Tuning a minibinder against bacterial shikimate kinase

The starting design was a 70-residue minibinder of three helices, modelled against a bacterial shikimate kinase. Its first helix lay across the target and supplied most of the interface, with smaller contributions from the other helices and the loops.

Target sequence: MGAIHLLLGPVGAGKSTLAQRLCEAHGAVAFDLDDWMVRLFAPDRPAAPDALVPWYTERAERCVEMIWVVAQDVGRTGTDVVLELGLVRALPRRAFLAQLDRSPFDVTLHLVDAPRERRRERVARRNATRGSTFSMAVSPEVFEMASDLWEPPTQRELAGRRVVHVDNGAER

Starting design: MDDFSLAKIFTQLLAEMFQLKREIESGEDNEELREELETAIKKFKKLIEKNPGYSFLSPIVDELFDFLDN

Folding the sequences together gives this model.
């Protein structure tokens, strides 16, 4: 059985870069929910917000379900899996961890962080350059809102779990 | 444009708020969960205020505050 690497952290912390490193180091297969949403659905999105929100919600749920099906098939081959699912809020994150606990896979949580100013700079640079880890445009206003949503895991949430802390504060 | 990123943010808070409501309804009703839901609703309301194009979500705020009062 391959291991599951669940990536957690606020916007701009460097999760996509870590995913690339894990794929190179372990031969892992990475799943990025935002990338799937953009690639599969961005051309078809409704213009009006009142249509867009329920439309986005349904498709994100379907993507997570399908990612989990495919990730399990990959893991059964002995190949490691990297999951970047945007689990920024504690309660939905707890529900997903419970699902992983019911699975036969060994799980490592990667807590990826960097100071807010550094994350702001990285997101602005990413939008300007459209680098290989780019998936969604994030305006400065949306960056601040997304950053305010991040709930770091508590010690209780991490208790008994394999956790790797990744501090990207030194990188520009 | 960043409409996907905004929709994602509202989706994340909606999912959290309704999951909290379901937990309270399922018999795990306690002051801690109710305070968590109230905090999430206030955060959601502030996001609507900052994004007037999302005012169609305001009835959800009213519905959830009414739930907490009953």
């Amino acid at each position: 059985m391959g291991a599951i690497h669940l990536l957690l952290g606020p916007v701009g912390a460097g999760k996509s870069t870590l995913a690339q490193r894990l794929c190179e180091a372990h031969g892992a297969v990475a799943f990025d929910l935002d990338d799937w949403m953009v690639r599969l659905f961005a051309p078809d999105r409704p213009a009006a917000p009142d249509a867009l929100v329920p439309w986005y919600t349904e498709r994100a749920e379907r993507c997570v379900e399908m990612i989990w099906v495919v990730a399990q098939d990959v893991g059964r081959t002995g190949t490691d899996v990297v999951l970047e699912l945007g689990l920024v809020r504690a309660l939905p994150r707890r529900a997903f961890l419970a699902q992983l606990d019911r699975s036969p896979f060994d799980v490592t949580l990667h807590l990826v962080d960097a100071p807010r100013e550094r994350r702001r700079e990285r997101v602005a640079r990413r939008n300007a350059t459209r680098g290989s880890t780019f998936s969604m445009a994030v305006s400065p206003e949306v960056f601040e809102m997304a950053s305010d949503l991040w709930e770091p895991p508590t010690q209780r949430e991490l208790a008994g779990r394999r956790v790797v802390h990744v501090d990207n504060g030194a990188e520009r | 444009m960043d409409d996907f990123s905004l929709a994602k943010i509202f989706t994340q808070l909606l999912a959290e708020m309704f999951q909290l409501k379901r937990e309270i309804e399922s018999g795990e009703d306690n002051e801690e969960l109710r305070e968590e839901l109230e905090t999430a609703i206030k955060k959601f309301k502030k996001l609507i205020e900052k994004n007037p194009g999302y005012s169609f979500l305001s009835p959800i705020v009213d519905e959830l505050f009414d739930f907490l009062d009953n």

All structures and shifts in binding described here were computed, and none was checked by experiment.

Near the binder's N-terminus, Phe4 sat among largely hydrophobic target side chains. Along the same helix, the binder's Asp3, Lys8 and Glu16 formed salt bridges with the target's Arg45, Asp34 and Arg89, respectively. Each step altered the working design, meaning the best one so far, and was compared with it.

Step 1 was I9V. In the first helix, the binder's Ile9 rested against the target's Met145, Ala146 and Leu149. The change was expected to weaken binding greatly and was dropped. Valine, one carbon smaller, kept Ala146 and Leu149 but no longer reached Met145. That gap may have been costly in this setting, despite a few new contacts elsewhere.

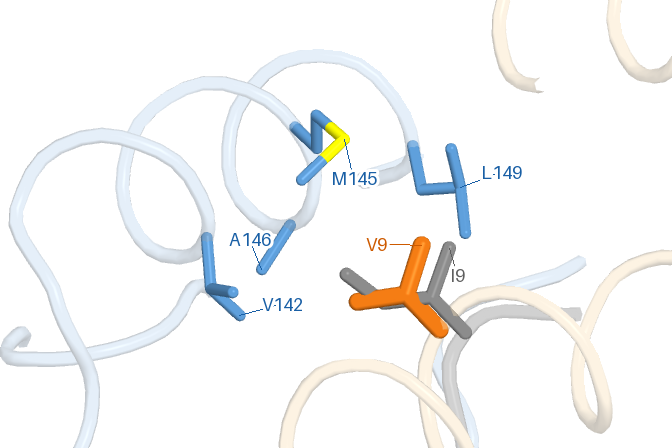
I9V beside target Met145, Ala146 and Leu149, with the old side chain in gray, the new one in orange and the target's residues in blue. Dashes in these pictures mark polar contacts in a single prediction; only those that persist from model to model count as bonds in the text.

Step 2 combined D2E/E23K. The binder's Asp2, in the N-terminal loop, hydrogen-bonded to target Ser139 and touched Val142, while its Glu23, far along the first helix, met target Leu91. Versus the working design, the variant was predicted to be about an equally good binder, and it was not kept. Glu2 preserved the hydrogen bond and Lys23 still met Leu91, so both replacements apparently did the old jobs.

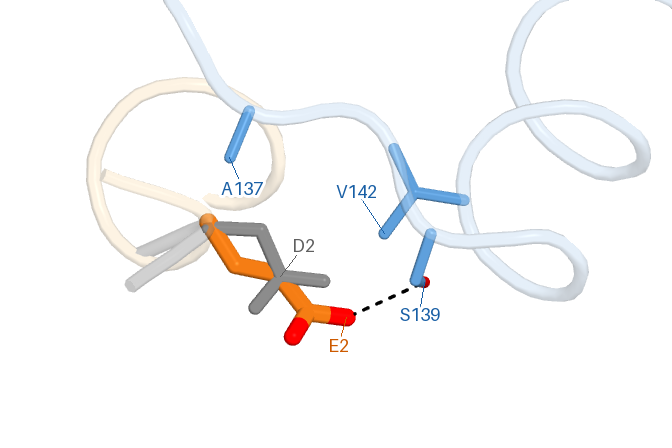
D2E with target Ala137, Ser139 and Val142.

Step 3 tried T11Y in the first helix, where the binder's Thr11 hydrogen-bonded to target Thr57. The computed effect on binding was detrimental, so threonine stayed. Tyrosine touched target Tyr56, Thr57 and Ala60 without making the hydrogen bond. The bulky ring may have been awkward to accommodate, although the contacts alone did not settle the cause.

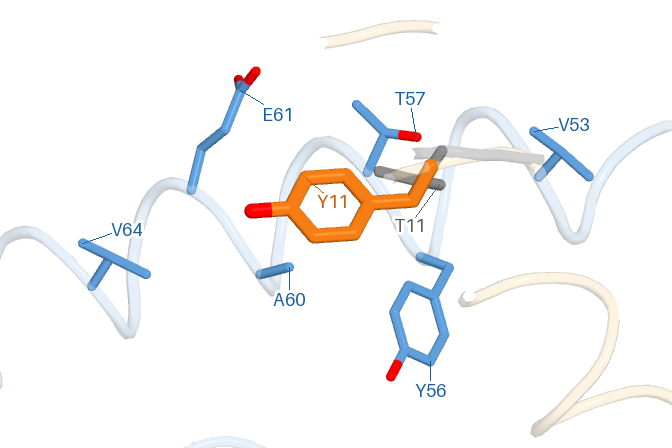
T11Y among target Val53, Tyr56, Thr57 and Ala60.

Step 4 made two changes in the first helix, L6Q/K8M. The binder's Leu6 lay against target Val142 and Met145, and its Lys8 paired with target Asp34 while leaning on Tyr56. Predicted affinity went down sharply, and the pair was discarded. Gln6 retained only Met145 and Met8 only Tyr56, and the binder's Gln12 lost its hydrogen bond to the backbone of target Gly86. The missing salt bridge, the reduced hydrophobic contact or both could have been responsible.

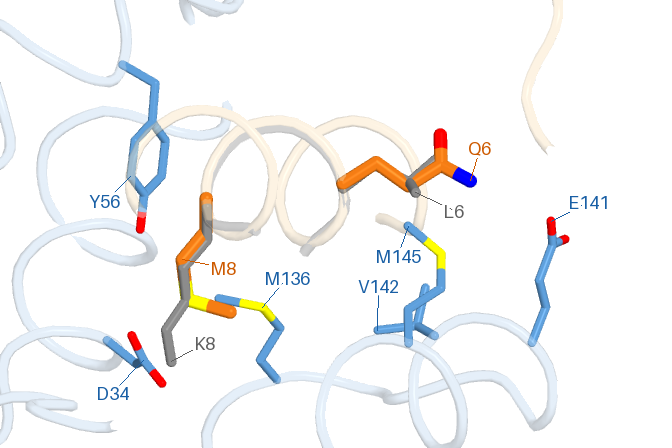
L6Q/K8M with target Asp34, Tyr56, Val142 and Met145.

Step 5, T11V, again replaced the binder threonine that hydrogen-bonded to target Thr57. The model left the binder about as able to bind as before, and the working design did not change. Valine, similar in size but nonpolar, touched target Val53, Tyr56 and Thr57. The hydrogen bond thus seemed dispensable, which pointed to size as the likelier trouble with tyrosine.

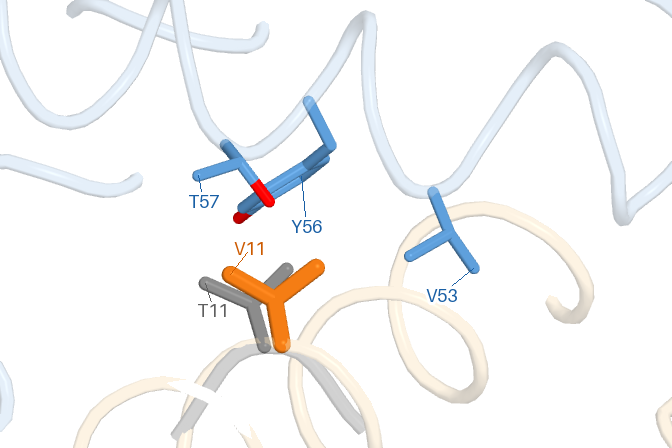
T11V beside target Val53, Tyr56 and Thr57.

Step 6 was D2T, at the binder's loop aspartate that contacted target Ser139 and Val142. It was expected to weaken binding substantially and was rejected. Thr2 lay away from those partners and only grazed target Arg45, Ala47 and Leu52. Since glutamate had been tolerated here, a carboxylate able to accept a hydrogen bond from Ser139 probably helped hold this end of the binder in place.

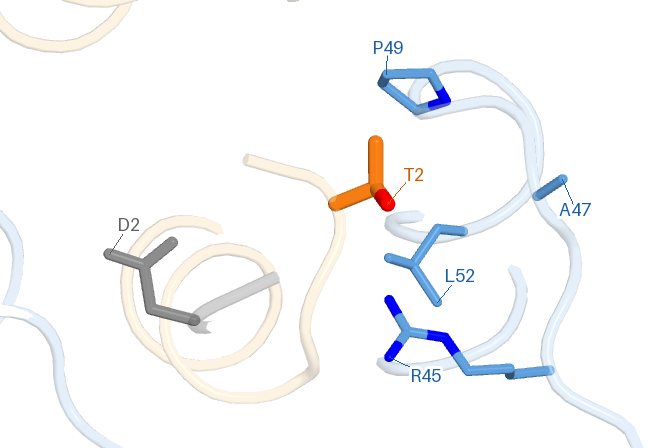
D2T near target Arg45, Ala47 and Leu52, with the old binder laid onto the new pose.

Step 7 paired A7K/N51S. The binder's Ala7, in the first helix, sat against target Leu52 and Tyr56, while its loop residue Asn51 just brushed target Met145. Versus the working design, the variant was predicted to be a much weaker binder, and it was set aside. It could not be placed reliably on the target, so its contacts were unknown. A long, charged lysine might not fit where alanine had, but neither change was tested alone.

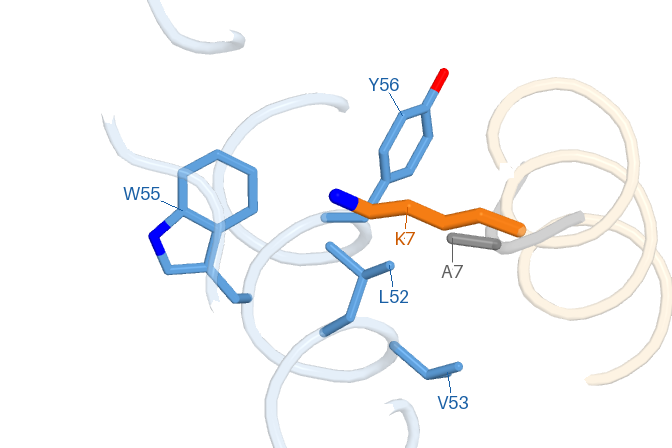
A7K near target Leu52, Val53, Trp55 and Tyr56, with the variant laid onto the earlier design's pose.

Step 8 tried E16L. The binder's Glu16 formed a salt bridge with target Arg89 and touched Pro92, while also lying near the target's negatively charged Glu151. The modelled effect on binding was strongly detrimental, and glutamate stayed. Leucine touched target Arg89 and Leu149 but could not pair charges, and the binder's distant Asp2 lost its hold on target Ser139. The salt bridge seemed to be worth more than any relief from repulsion by Glu151.

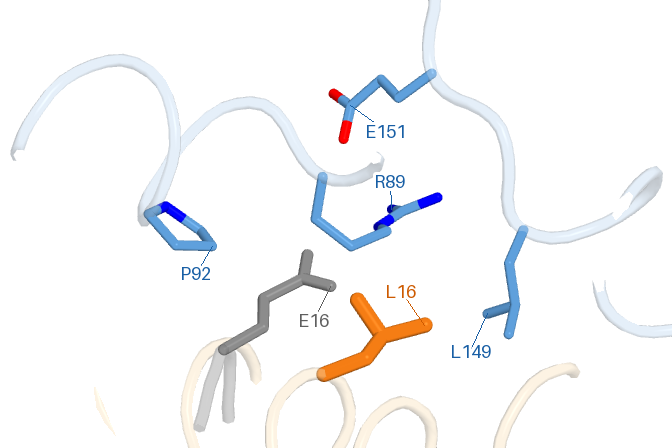
E16L with target Arg89, Pro92, Leu149 and Glu151.

Step 9 was F4L. Early in the first helix, the binder's Phe4 was surrounded by target Met37, Val38, Phe41, Ala42, Arg45, Leu52, Trp55, Tyr56 and Met136. Predicted affinity went up, and F4L entered the working design. Leucine kept only Ala42, Arg45, Tyr56 and Met136, while the binder's Glu23 gained a salt bridge to target Arg94. The contacts did not readily explain the gain. Perhaps the ring had been crowded and a smaller hydrophobic side chain fitted with less strain, since touching more neighbors need not mean fitting better.

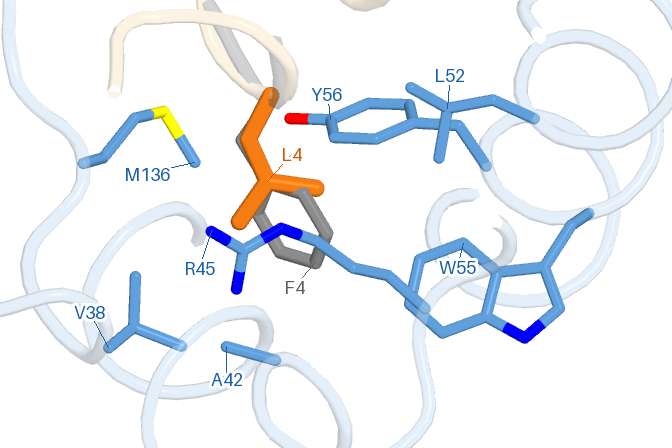
F4L among target Val38, Ala42, Arg45, Leu52, Trp55, Tyr56 and Met136.

Step 10 combined K8Y/F56A. The binder's Lys8 contacted target Asp34 and Tyr56, and its Phe56, in the third helix, covered target Pro49, Asp50 and Val53. The changes were predicted to leave the binder far less able to bind, and neither was retained. Tyr8 stayed against target Tyr56 and hydrogen-bonded to the backbone of Gly86, but the salt bridge was gone. Ala56 reached only Asp50. As in step 4, losing the lysine coincided with a large setback, though stripping away the phenylalanine ring could also have caused it.

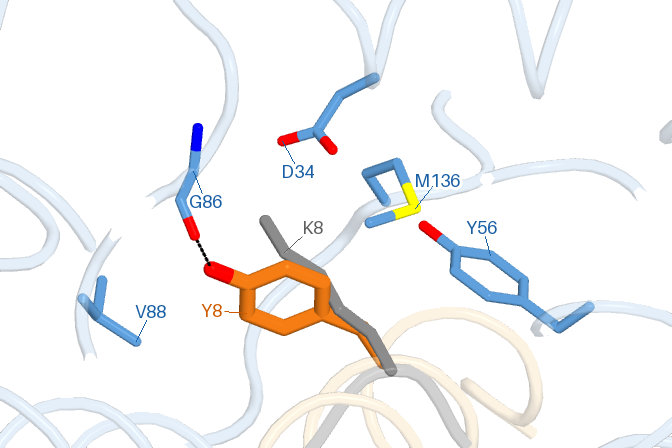
K8Y with target Asp34, Tyr56, Gly86 and Val88.

Step 11 made T11V/Q19M, both in the first helix. The binder's Thr11 touched target Tyr56 and hydrogen-bonded to Thr57, and its Gln19 met target Leu91. The pair was expected to improve binding and joined F4L in the working design. Val11 added target Val53, Met19 spanned target Leu91 and Pro92, and the binder's Glu16 and Glu23 picked up contacts with that same patch. Better hydrophobic contact was a plausible reason. T11V alone had been neutral, which hinted at a role for methionine, but that test preceded F4L, so the credit belonged to the pair.

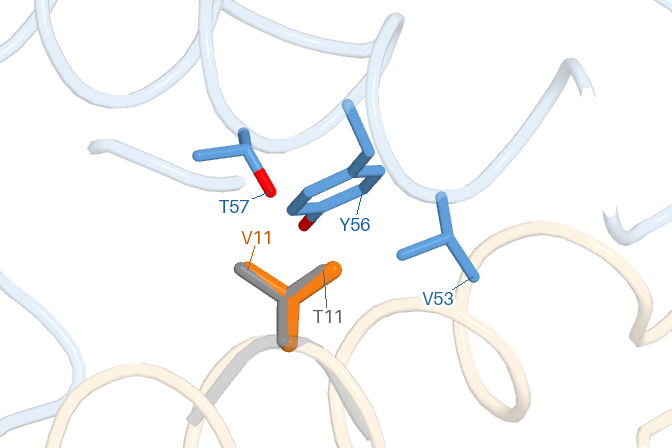
T11V against target Val53, Tyr56 and Thr57.

Step 12 was M1S, at the binder's N-terminus, where Met1 made only glancing contact with target Arg45 and Ala137. Versus the working design, the variant was modelled as a comparable binder, and it was not adopted. Serine skimmed the same residues, suggesting that this side chain contributed little.

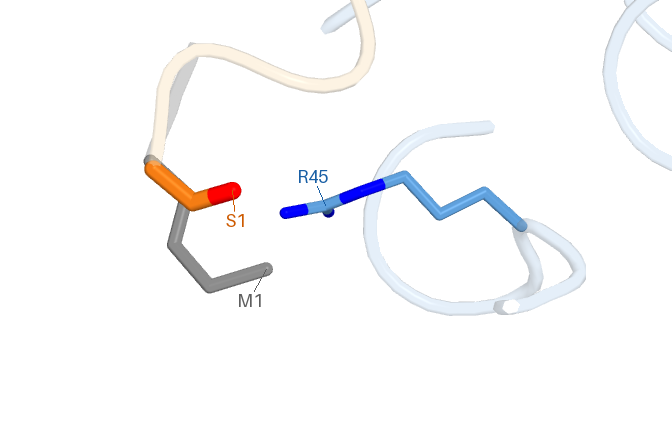
M1S near target Arg45.

Step 13 tried L20I in the first helix, where the binder's Leu20 leaned on target Leu91. The predicted effect on binding was essentially neutral, so leucine remained. Isoleucine met the same partner, and this contact appeared indifferent to where the side chain branched.

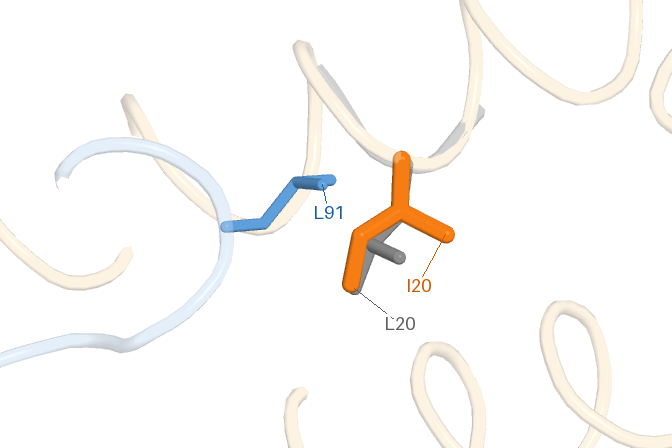
L20I beside target Leu91.

Step 14 was K50R, in the second helix, where the binder's Lys50 had no consistent contact with the target. Predicted affinity stayed about the same, and the change was not carried forward. Arginine reached target Met145, but an added touch at the rim of the interface apparently offered little.

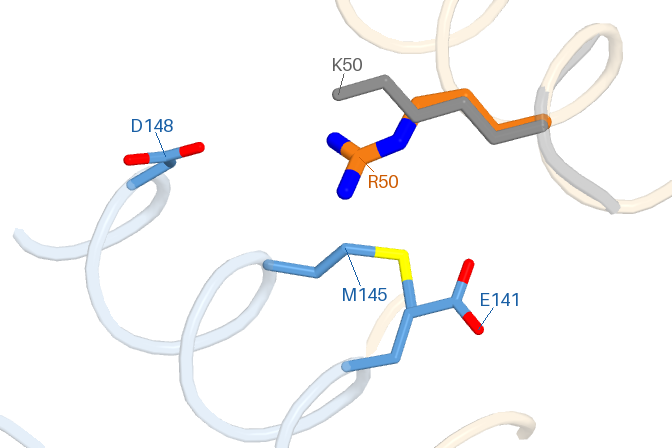
K50R with target Glu141, Met145 and Asp148.

Step 15, E16R, reversed the charge of the binder glutamate that paired with target Arg89, touched Pro92 and lay near Glu151. In the model it left the binder much less able to bind, and it was discarded. Arg16 formed a salt bridge with Glu151 but brought positive charge close to Arg89, and the binder's Ser5, Leu6 and Lys8 each lost some contact. Together with E16L, this suggested that Arg89 was the more important charge to complement.

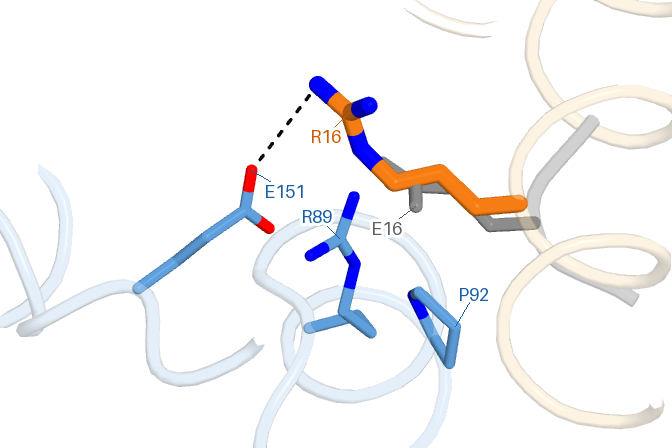
E16R with target Arg89, Pro92 and Glu151.

Step 16, E16D, shortened the same binder side chain beside target Arg89 and Pro92. It was expected to leave binding roughly as it was, and glutamate was retained. Aspartate kept both contacts, including the salt bridge. Across the variants at this position, negative charge seemed to matter more than exact length.

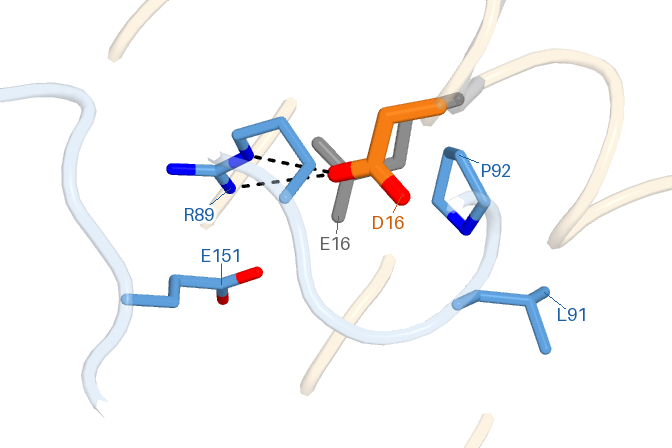
E16D with target Arg89, Leu91, Pro92 and Glu151.

Step 17 combined I9V/N51A. The binder's Ile9 still lay on target Met145, Ala146 and Leu149, and its Asn51 scarcely reached Met145. Versus the working design, the variant was predicted to bind about equally well, and it was not kept. Ala51 remained marginal, but unlike in step 1, Val9 held all of isoleucine's partners. The cost of valine may therefore have depended on whether Met145 stayed in contact. Whether N51A or the changes already adopted made the difference was unresolved.

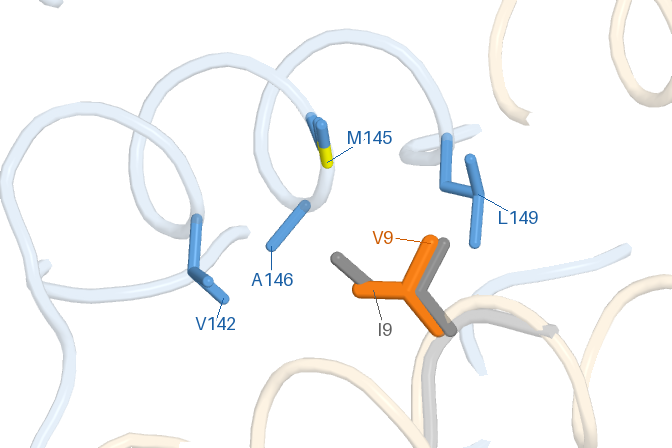
I9V with target Val142, Met145, Ala146 and Leu149.

Step 18 placed two aromatic residues in the first helix with S5F/L20Y. The binder's Ser5 touched target Met136 and hydrogen-bonded to the backbone of Ala137, while its Leu20 met target Leu91. The computed effect on binding was about neutral, and the working design stood. Phe5 gave up the hydrogen bond and spread over target Met136, Val138, Val142 and Ala146, while Tyr20 stayed on Leu91. The broader hydrophobic contact may simply have offset the lost bond.

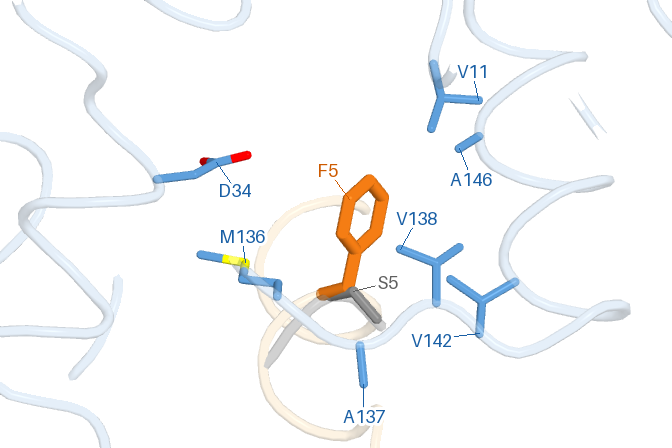
S5F among target Met136, Ala137, Val138, Val142 and Ala146.

The best design overall was the one from step 11, carrying F4L/T11V/Q19M. It was predicted to bind far better than the starting design, and its interface was modelled with confidence.

Final design: MDDLSLAKIFVQLLAEMFMLKREIESGEDNEELREELETAIKKFKKLIEKNPGYSFLSPIVDELFDFLDN

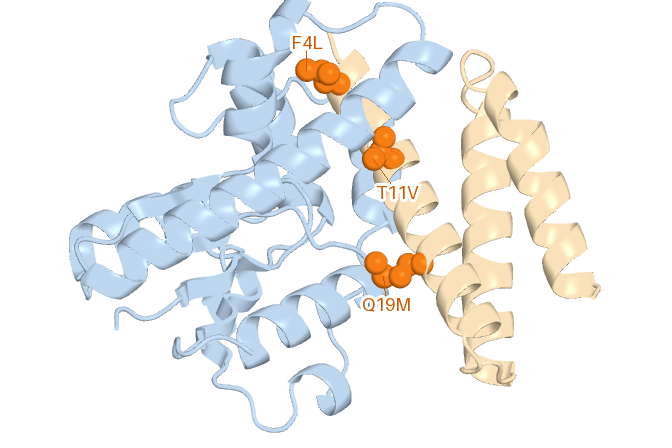
The whole final complex, with the target in pale blue, the binder in pale orange and the side chains changed by F4L/T11V/Q19M as orange spheres.

For this target, the predictions favored a first helix that combined well-placed charges with hydrophobic side chains of moderate size. The clearest preferences were for an acidic residue at binder position 16, facing target Arg89, and another at position 2 in the preceding loop, bonding to target Ser139. Aspartate or glutamate served at either. Leucine was preferred to phenylalanine at binder position 4. Valine at 11 and methionine at 19 were favored together, the first against target Val53, Tyr56 and Thr57 and the second against target Leu91 and Pro92. Isoleucine was the safer choice at binder position 9, over target Met145.

On the less direct evidence of paired changes, the predictions also favored keeping the binder's Lys8 opposite target Asp34, along with its hydrophobic Leu6 and Phe56 and its small Ala7. Binder positions 1, 5, 20, 23 and 50 accepted the substitutions tried without clear benefit. The choices to avoid were a nonpolar or positive residue at position 16, threonine at 2, a bulky ring at 11 and probably a long, charged side chain at 7.